The surface covered by this nanobody is a mostly helical patch on a DUF2218 domain-containing protein from Alcanivorax.

Target sequence: MFTTSATILTEQGQRLITRLGRHWGHKFDVTLSETELYIPFSATSHSRLTLNEGGLTAQISAAEPERLSTLKQVLTDHLQRFAKDQTLVFPWSD

Starting nanobody: QVQLVESGGGLVQAGDSLRVSCAGSGFTFPFYSLGWFRQAPGKEREFVASIDEVGNTDYADSVRGRFTISRDNAESMMYLQMNSLKPEDTAVYYCAATGKPYRDLSYPSEYDYWGQGTQVTVSS

In silico complex, binder last:
């Protein structure tokens, strides 16, 4: 299992996980709380986005390194598209 | 204006490989699910392969193991790598895209946008 994480500095964290959860809730069995969004992309890949003081931390897990790389791009593109008037920075740990 | 443009078709011999490409423009490419369909003369358009927003793929049984669908969101491109081609694979290949909720990407009715197609001909 390969993992990565990024802590994204933003005041929009709650709005972002809500928008993302609504977007993918029709396709995946997402779980959304006030502070966390869980997205099971497949049996072997998922993401967890957790709110914190400075914004949100996104974690991705996948069975293959190439799948992890794909999901980093996917999550980056979707969160950046949903962000209002802010260019987000995604410092992926891997 | 949404556009999908296929390229890379041609005439090949049975057993050869060929890669067809689809360039997308006029929409937020990473938010779209994509598919390849094909149509031979006198036949209905049939599903070949699909790839969703997060890279999950599906294939028609007739091509599974021989064809590989992929996407490059940075370049707004989708590809179909076709290996071990057979004369039965002869068709016009169409790329398709949808940005709305769907149930099954193997159905043409799920897709809102279509390219004009690229001819693939496999001789024996």
């Amino acid at each position: 299992m390969f993992t990565t994480s990024a802590t994204i500095l933003t005041e929009q964290g709650q709005r972002l996980i809500t928008r993302l959860g609504r977007h993918w809730g029709h396709k995946f069995d997402v779980t959304l709380s006030e502070t966390e969004l869980y997205i099971p992309f497949s049996a072997t890949s998922h993401s967890r986005l957790t709110l914190n003081e400075g914004g949100l931390t996104a974690q991705i897990s996948a069975a293959e390194p190439e799948r992890l790389s794909t999901l980093k791009q996917v999550l980056t593109d979707h969160l950046q598209r949903f962000a209002k008037d802010q260019t987000l920075v995604f410092p992926w740990s891997d | 204006q949404v556009q999908l443009v296929e390229s890379g078709g041609g005439l090949v011999q049975a057993g050869d490989s060929l890669r067809v490409s689809c360039a997308g423009s006029g929409f937020t490419f990473p938010f779209y699910s994509l598919g390849w369909f094909r149509q031979a003369p006198g036949k209905e358009r049939e599903f070949v392969a699909s790839i969703d927003e997060v890279g999950n793929t599906d294939y028609a049984d007739s091509v599974r193991g021989r064809f590989t669908i992929s996407r490059d969101n940075a370049e707004s491109m989708m590809y179909l790598q076709m290996n071990s081609l057979k004369p039965e694979d002869t068709a016009v290949y169409y790329c398709a895209a949808t940005g709305k909720p769907y149930r099954d990407l193997s159905y043409p009715s799920e897709y809102d946008y279509w390219g004009q197609g690229t001819q693939v001909t496999v001789s024996s």

On the target, one helical stretch presents H23, W24 and K27, and another presents R67, V74, D77, H78 and R81. The loop residue F28 and the strand residue F41 add to a patch that mixes greasy side chains with charged ones.

The nanobody, numbered sequentially along its chain, starts with T28, P30 and F31 of CDR1 around the target's D77 and R81. Its CDR2 brings E53, V54 and N56 to the interface, and Y102 of CDR3 meets the target's K27. All structures and effects on binding here are predictions, presumably reasonable guesses, and none has been measured. Every swap is made in the binder, on the best design so far.

## Round 1: P30Q/F31H/E53S

On this prediction, P30Q/F31H/E53S would make binding much weaker. In the starting binder, P30 rests on the target's D77, F31 lies against its H23, H78, R81 and F82, and E53 hydrogen-bonds to its H23, W24 and H78 while forming a salt bridge with K27. The variant cannot be placed reliably on the target, and with the swaps made together we cannot say which is responsible.

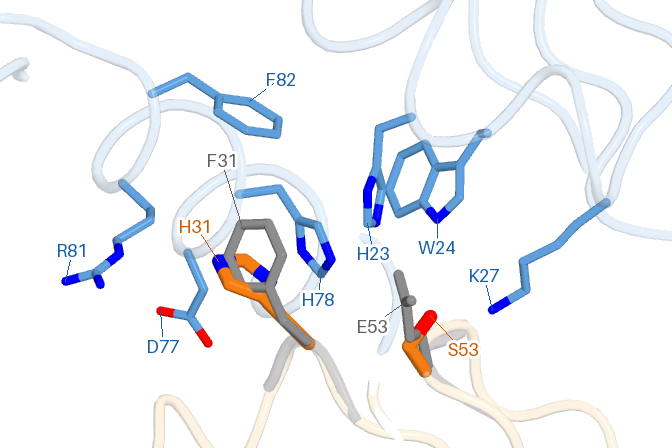
F31H and E53S laid onto the earlier design's pose, with old side chains gray, new ones orange, and target residues including H23, K27 and H78 blue. The close-ups each come from a single predicted structure, whose polar contacts are dashed; the discussion ignores those that don't recur across predictions.

## Round 2: F31Y

The F31Y variant's modelled binding is far weaker than that of the starting design. Tyrosine keeps the target's H78 and R81 but loses H23 and F82, and the binder's E53 gives up its hydrogen bond to H78. The only addition is a hydroxyl, so there may be little room at the tip of this ring.

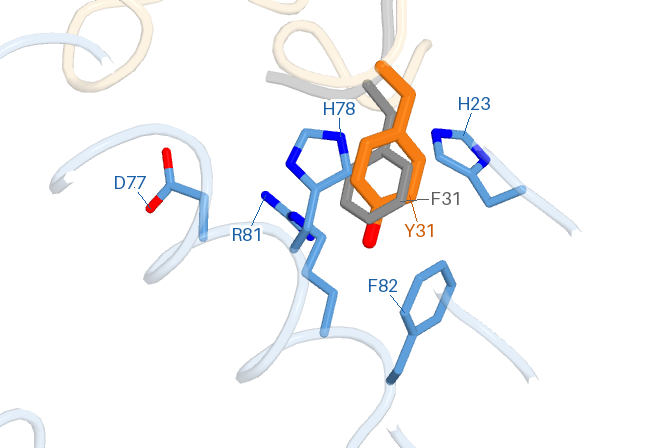
F31Y among target H23, H78, R81 and F82.

## Round 3: F31D

Our model suggests that F31D greatly hinders recognition of the target. Aspartate still touches the target's H23, forms a salt bridge with R81 and a hydrogen bond with H78, and bonds to K27 through the backbone. However, the ring's packing on H78, R81 and F82 is gone, as is the hydrogen bond from binder T28 to R81. Polar bonds come at the cost of shedding water, and here they probably cannot make up for a buried ring.

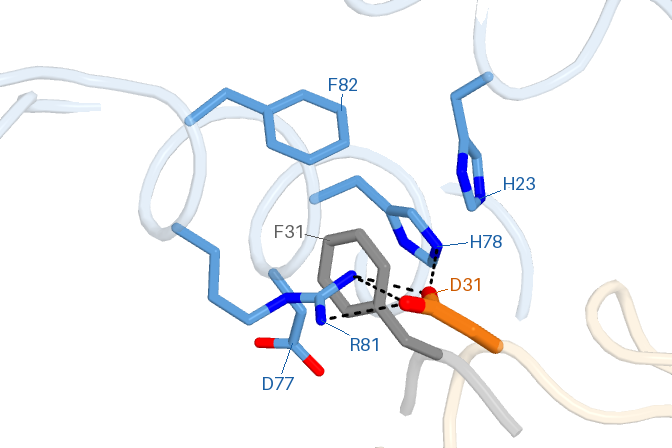
F31D with target H23, H78 and R81.

## Round 4: F31N

The F31N variant's affinity is estimated to be far lower than that of the starting design. No dependable pose emerges, so there are no new contacts to inspect. Asparagine is roughly aspartate without the charge, which suggests that the trouble in both cases is putting a small polar group where phenylalanine lay.

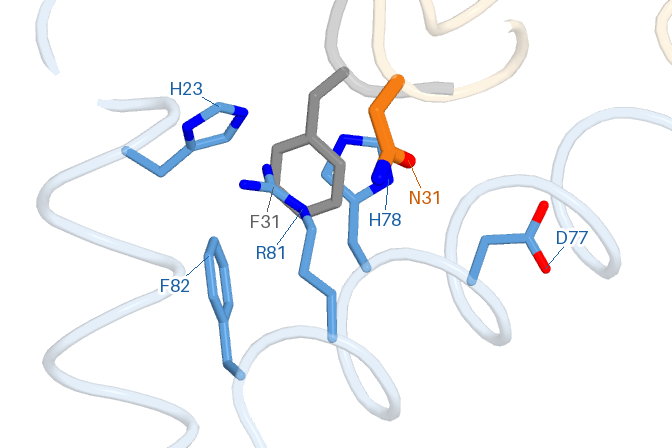
F31N near target H23, H78, R81 and F82.

## Round 5: E53S

In the E53S variant, predicted recognition of the target is much poorer. Glutamate reaches the target's H23, W24, H78 and K27, whereas serine is short and uncharged, and the model finds no convincing placement for the complex. This swap alone could account for round 1, though that does not clear the other swaps made there.

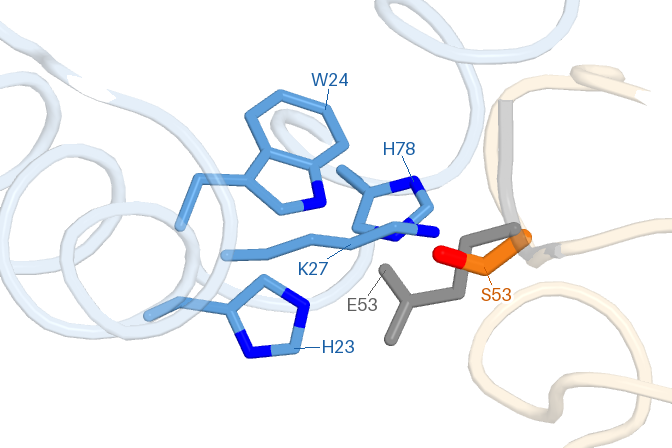
E53S near target H23, W24, K27 and H78.

## Round 6: E53Q

By this prediction, E53Q would weaken binding sharply. Glutamine has the reach of glutamate and still hydrogen-bonds to the target's H23, W24 and H78. It loses the salt bridge to K27 and the packing on H23, while the binder's V54 slips off target V74. Length is apparently not enough: a charged carboxylate probably suits these hydrogen-bond donors and the nearby lysine better than an amide does.

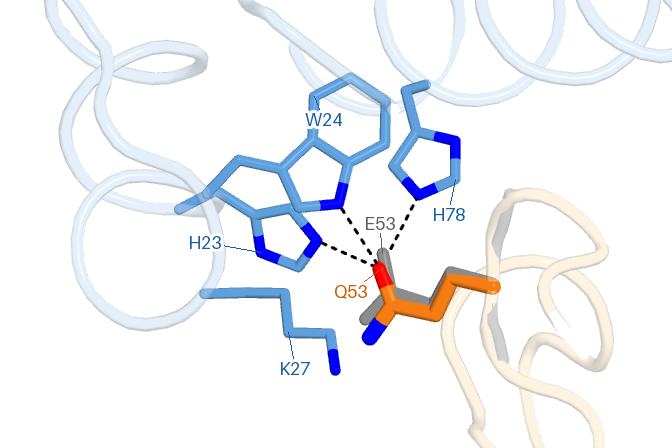
E53Q with target H23, W24, K27 and H78.

## Round 7: F31W

For F31W, computed binding is weaker than that of the starting design, though the drop is smaller than with the other swaps at this position. Tryptophan lies against the same target residues as phenylalanine, H23, H78, R81 and F82, so the contacts do not explain the loss. The larger ring may simply fit less comfortably.

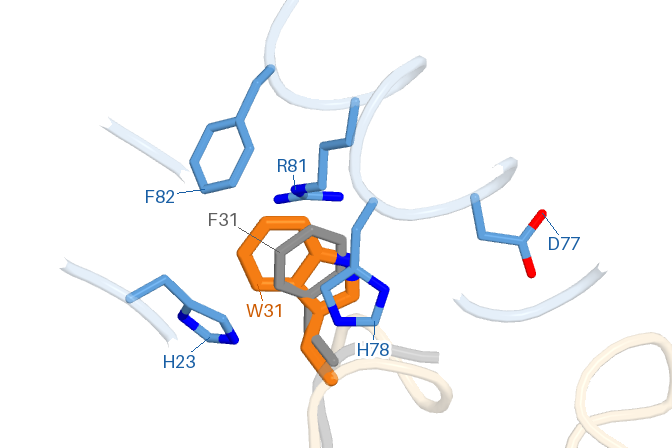
F31W among target H23, H78, R81 and F82.

## Round 8: E53D/V54T/R103Y

The model suggests that E53D/V54T/R103Y severely hinders recognition, and it yields no trustworthy pose. Aspartate keeps the charge of binder E53 but shortens its reach. Threonine puts a hydroxyl where binder V54 nestles among the target's W24, F28, F41 and V74. R103, in CDR3, has no stable contact to lose. Either CDR2 swap is a plausible cause, but neither is tested alone.

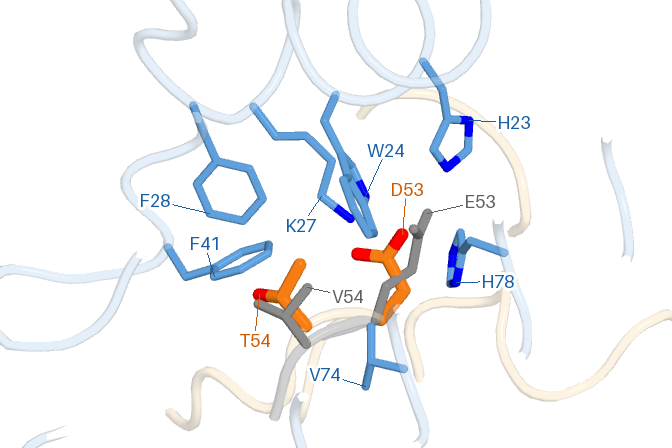
V54T and E53D laid onto the earlier design's pose, near target W24, K27, F28, F41 and V74.

## Round 9: F31L/D52G/G55K

The estimated affinity of F31L/D52G/G55K is far below that of the starting design. Leucine retains the target's H23, H78 and F82 but not R81. In CDR2, glycine removes the light touch of D52 on target K27 and F28, and the new lysine leans on target T70.

Binder P30 and V54 pick up packing on R81 and L71 respectively. Meanwhile, binder T28 loses its hydrogen bond to R81, and N56 loses its bonds to R67 and the F41 backbone. Those losses may outweigh the added packing, but they cannot be pinned on one swap.

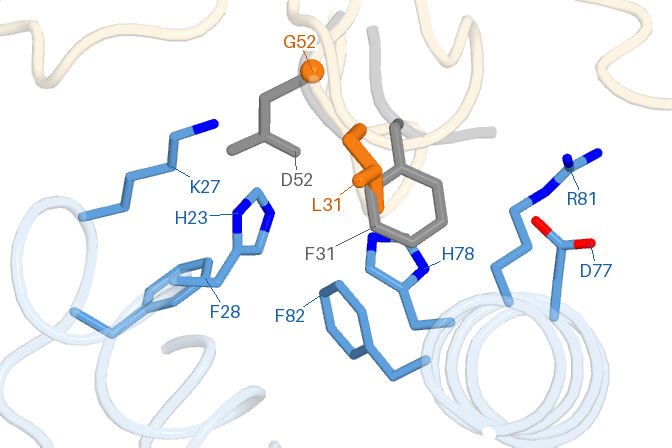
F31L and D52G with target H23, K27, F28, H78 and F82.

## Round 10: S33D

With S33D, predicted recognition of the target is better. The serine in CDR1 only grazes the target's K27, whereas aspartate forms a salt bridge with it. The likely benefit is a complementary charge at a position that was contributing little. S33D is carried forward, and this variant becomes the best design so far.

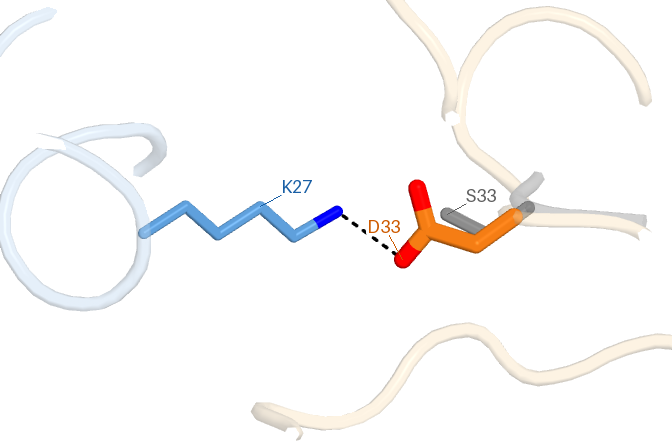
S33D beside target K27.

## Round 11: T28Q/V54W/P101L

On this prediction, T28Q/V54W/P101L would make binding much weaker. Before the swaps, binder T28 rests on the target's R81, P101 on its H26, and V54 in the hollow lined by W24, F28, F41 and V74. Afterwards the model cannot settle on a pose. Tryptophan may well be too large for a space that holds valine, although the other swaps could contribute.

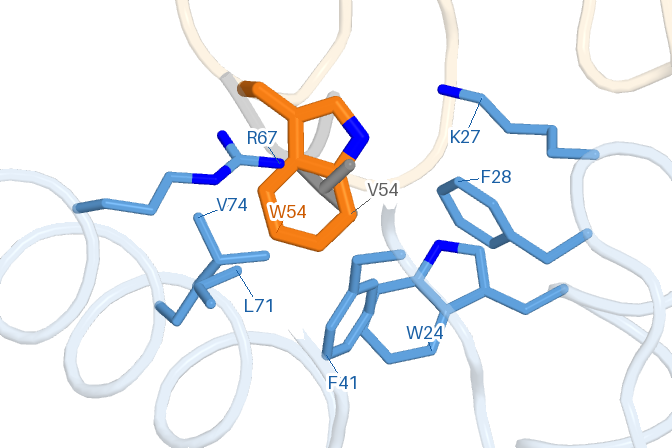
V54W near target W24, F28, F41 and V74.

## Round 12: E53S

E53S, now made with D33 present, gives modelled binding far weaker than that of the best design so far. This time there is a pose to read. Serine hydrogen-bonds to the target's K27, but glutamate's bonds to H23, W24 and H78 vanish, along with its packing and salt bridge. The extra acid at binder position 33 apparently cannot stand in for E53.

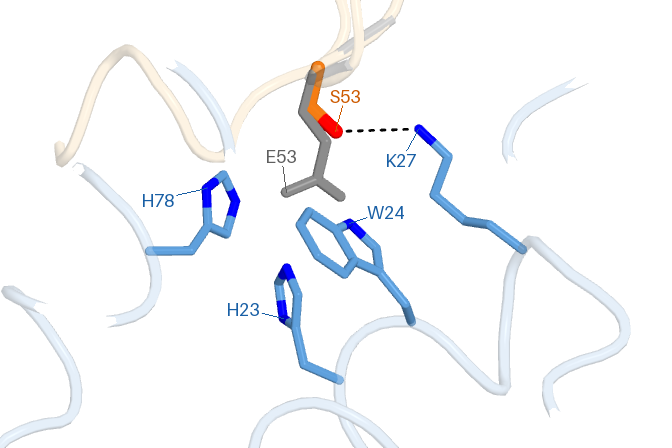
E53S with target H23, W24, K27 and H78.

## Round 13: T28Q/D33E/G55R

Our model suggests that T28Q/D33E/G55R strongly hinders recognition. Glutamine only brushes the target's R81, where threonine packed, while glutamate keeps the salt bridge to K27 and arginine reaches T70. Binder N73 gains a hydrogen bond to target D77, but N56 loses its bond to the F41 backbone and Y102 no longer packs on K27.

As in round 9, a long positive side chain at position 55 accompanies a loosened N56. Repulsion from the target's R67 is conceivable, but both rounds include other swaps.

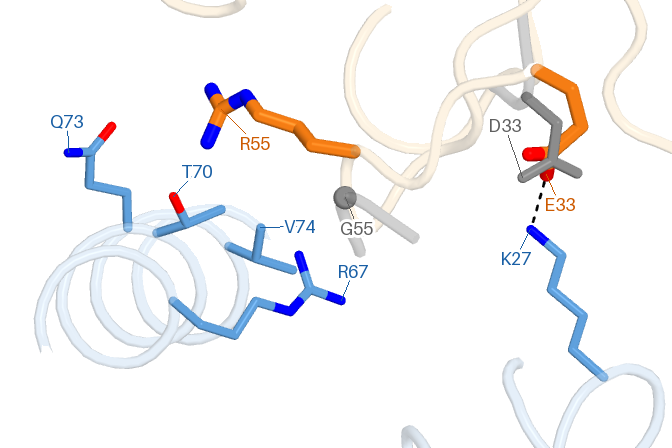
G55R and D33E with target K27, R67 and T70.

## Round 14: P30R/Y102R/D104T

The affinity of P30R/Y102R/D104T is estimated to be higher than that of the best design so far. Binder P30 by now only skims the target's D77 and H78, whereas arginine lies along D77 and forms a salt bridge with it. R102 makes lighter contact with target K27 than tyrosine did, and position 104 has no lasting contact before or after.

Elsewhere, binder R103 gains a salt bridge to target D29, and E53 packs on H78. Binder F31 trades H23 and F82 for D77, and T28 leaves R81. The new charge pairs plausibly explain the gain, but no swap can take the credit alone. All three are carried forward.

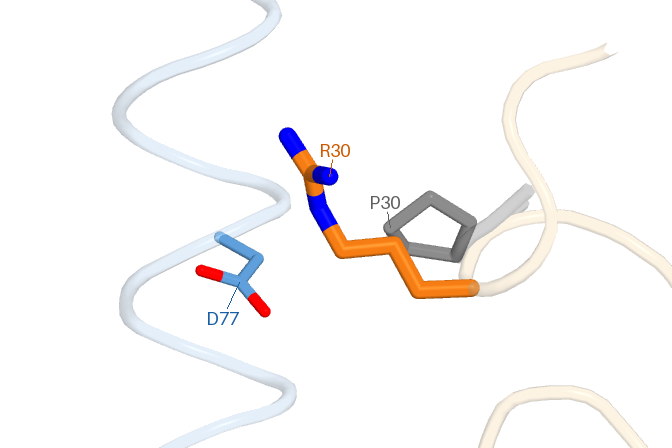
P30R beside target D77.

## Round 15: G55F

In the G55F variant, predicted recognition is better. Glycine has no side chain and only just reaches the target's R67, while phenylalanine spreads across T70 and V74. An uncharged ring probably helps by covering this helix surface next to binder V54.

The salt bridge to target K27 from binder E53 gives way to one from D52, which also packs on the lysine, and binder P101 shifts from H26 to H23. So E53's value probably extends beyond its pairing with K27. G55F is carried forward.

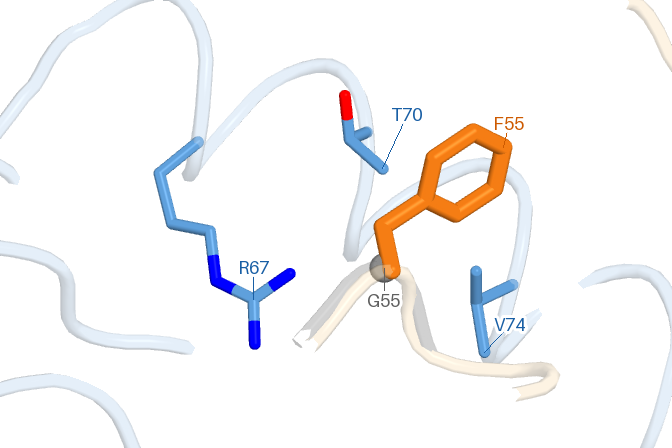
G55F with target R67, T70 and V74.

## Round 16: L105Q

On this prediction, L105Q would leave binding about the same. The CDR3 leucine hardly meets the target's K27. Glutamine hydrogen-bonds to it, but binder D33 loses its salt bridge to the same residue. The lysine seems to be exchanging partners with no net benefit, and the swap is not kept.

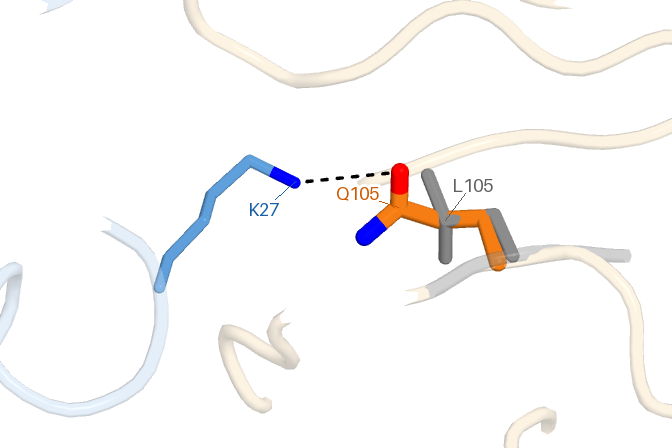
L105Q beside target K27.

## Round 17: V54L

The V54L variant's computed binding is weaker than that of the best design so far. Leucine keeps the target's F28, F41 and V74 and the backbone bond to R67, but touches K27 in place of W24. Its neighbours suffer too: binder F55 comes off V74, E53 stops packing on H78, and D33 loses its salt bridge to K27. Even one extra carbon seems to disturb this snug site, so valine stays.

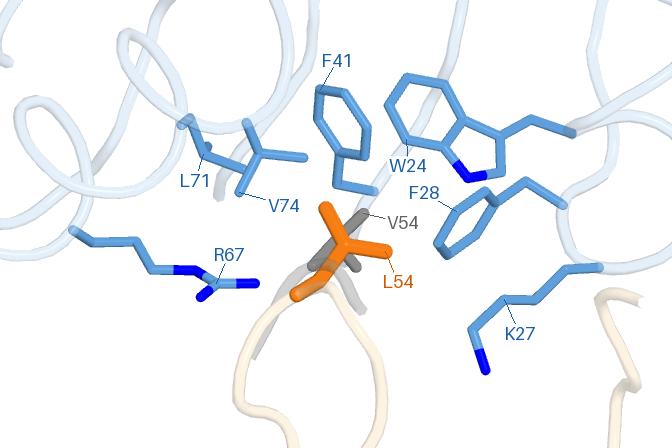
V54L among target W24, K27, F28, F41 and V74.

## What the target wants

The best design overall comes from round 15 and carries P30R/S33D/G55F/Y102R/D104T. It is predicted to bind far better than the starting nanobody, with a confidently modelled interface.

Final sequence: QVQLVESGGGLVQAGDSLRVSCAGSGFTFRFYDLGWFRQAPGKEREFVASIDEVFNTDYADSVRGRFTISRDNAESMMYLQMNSLKPEDTAVYYCAATGKPRRTLSYPSEYDYWGQGTQVTVSS

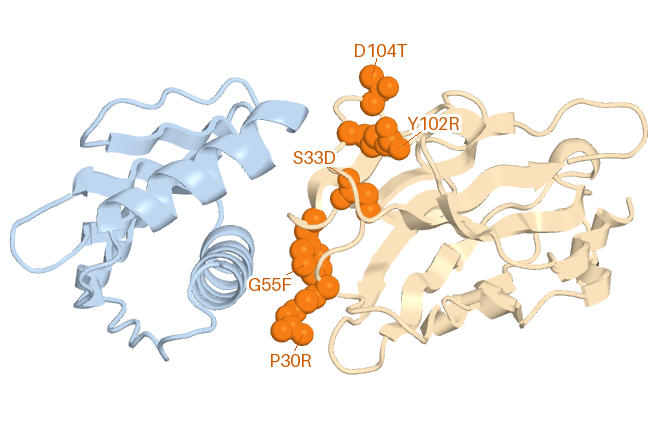
The whole final complex, with the target pale blue, the binder pale orange, and side chains that differ from the start as orange spheres.

The predictions favor a binder built around F31, E53 and V54. Position 31 prefers phenylalanine against the target's H78 and R81. Position 53 needs a long, acidic side chain that reaches H23, W24 and H78. Position 54 suits a compact hydrophobic valine among W24, F28, F41 and V74, with binder N56 nearby bonding to R67 and the F41 backbone.

Around this core, they favor phenylalanine at binder position 55 to cover the target's T70 and V74, and aspartates at 33 and 52 facing K27. Binder R30 and R103 pair with target D77 and D29, although those pairs arrive together and their separate worth is unknown.

The predictions argue against polar or larger side chains at 31, a short or neutral one at 53, and extra bulk at 54. Positive charge at 55 is suspect, though never tested alone. A new bond appears to help only when the surrounding fit survives it.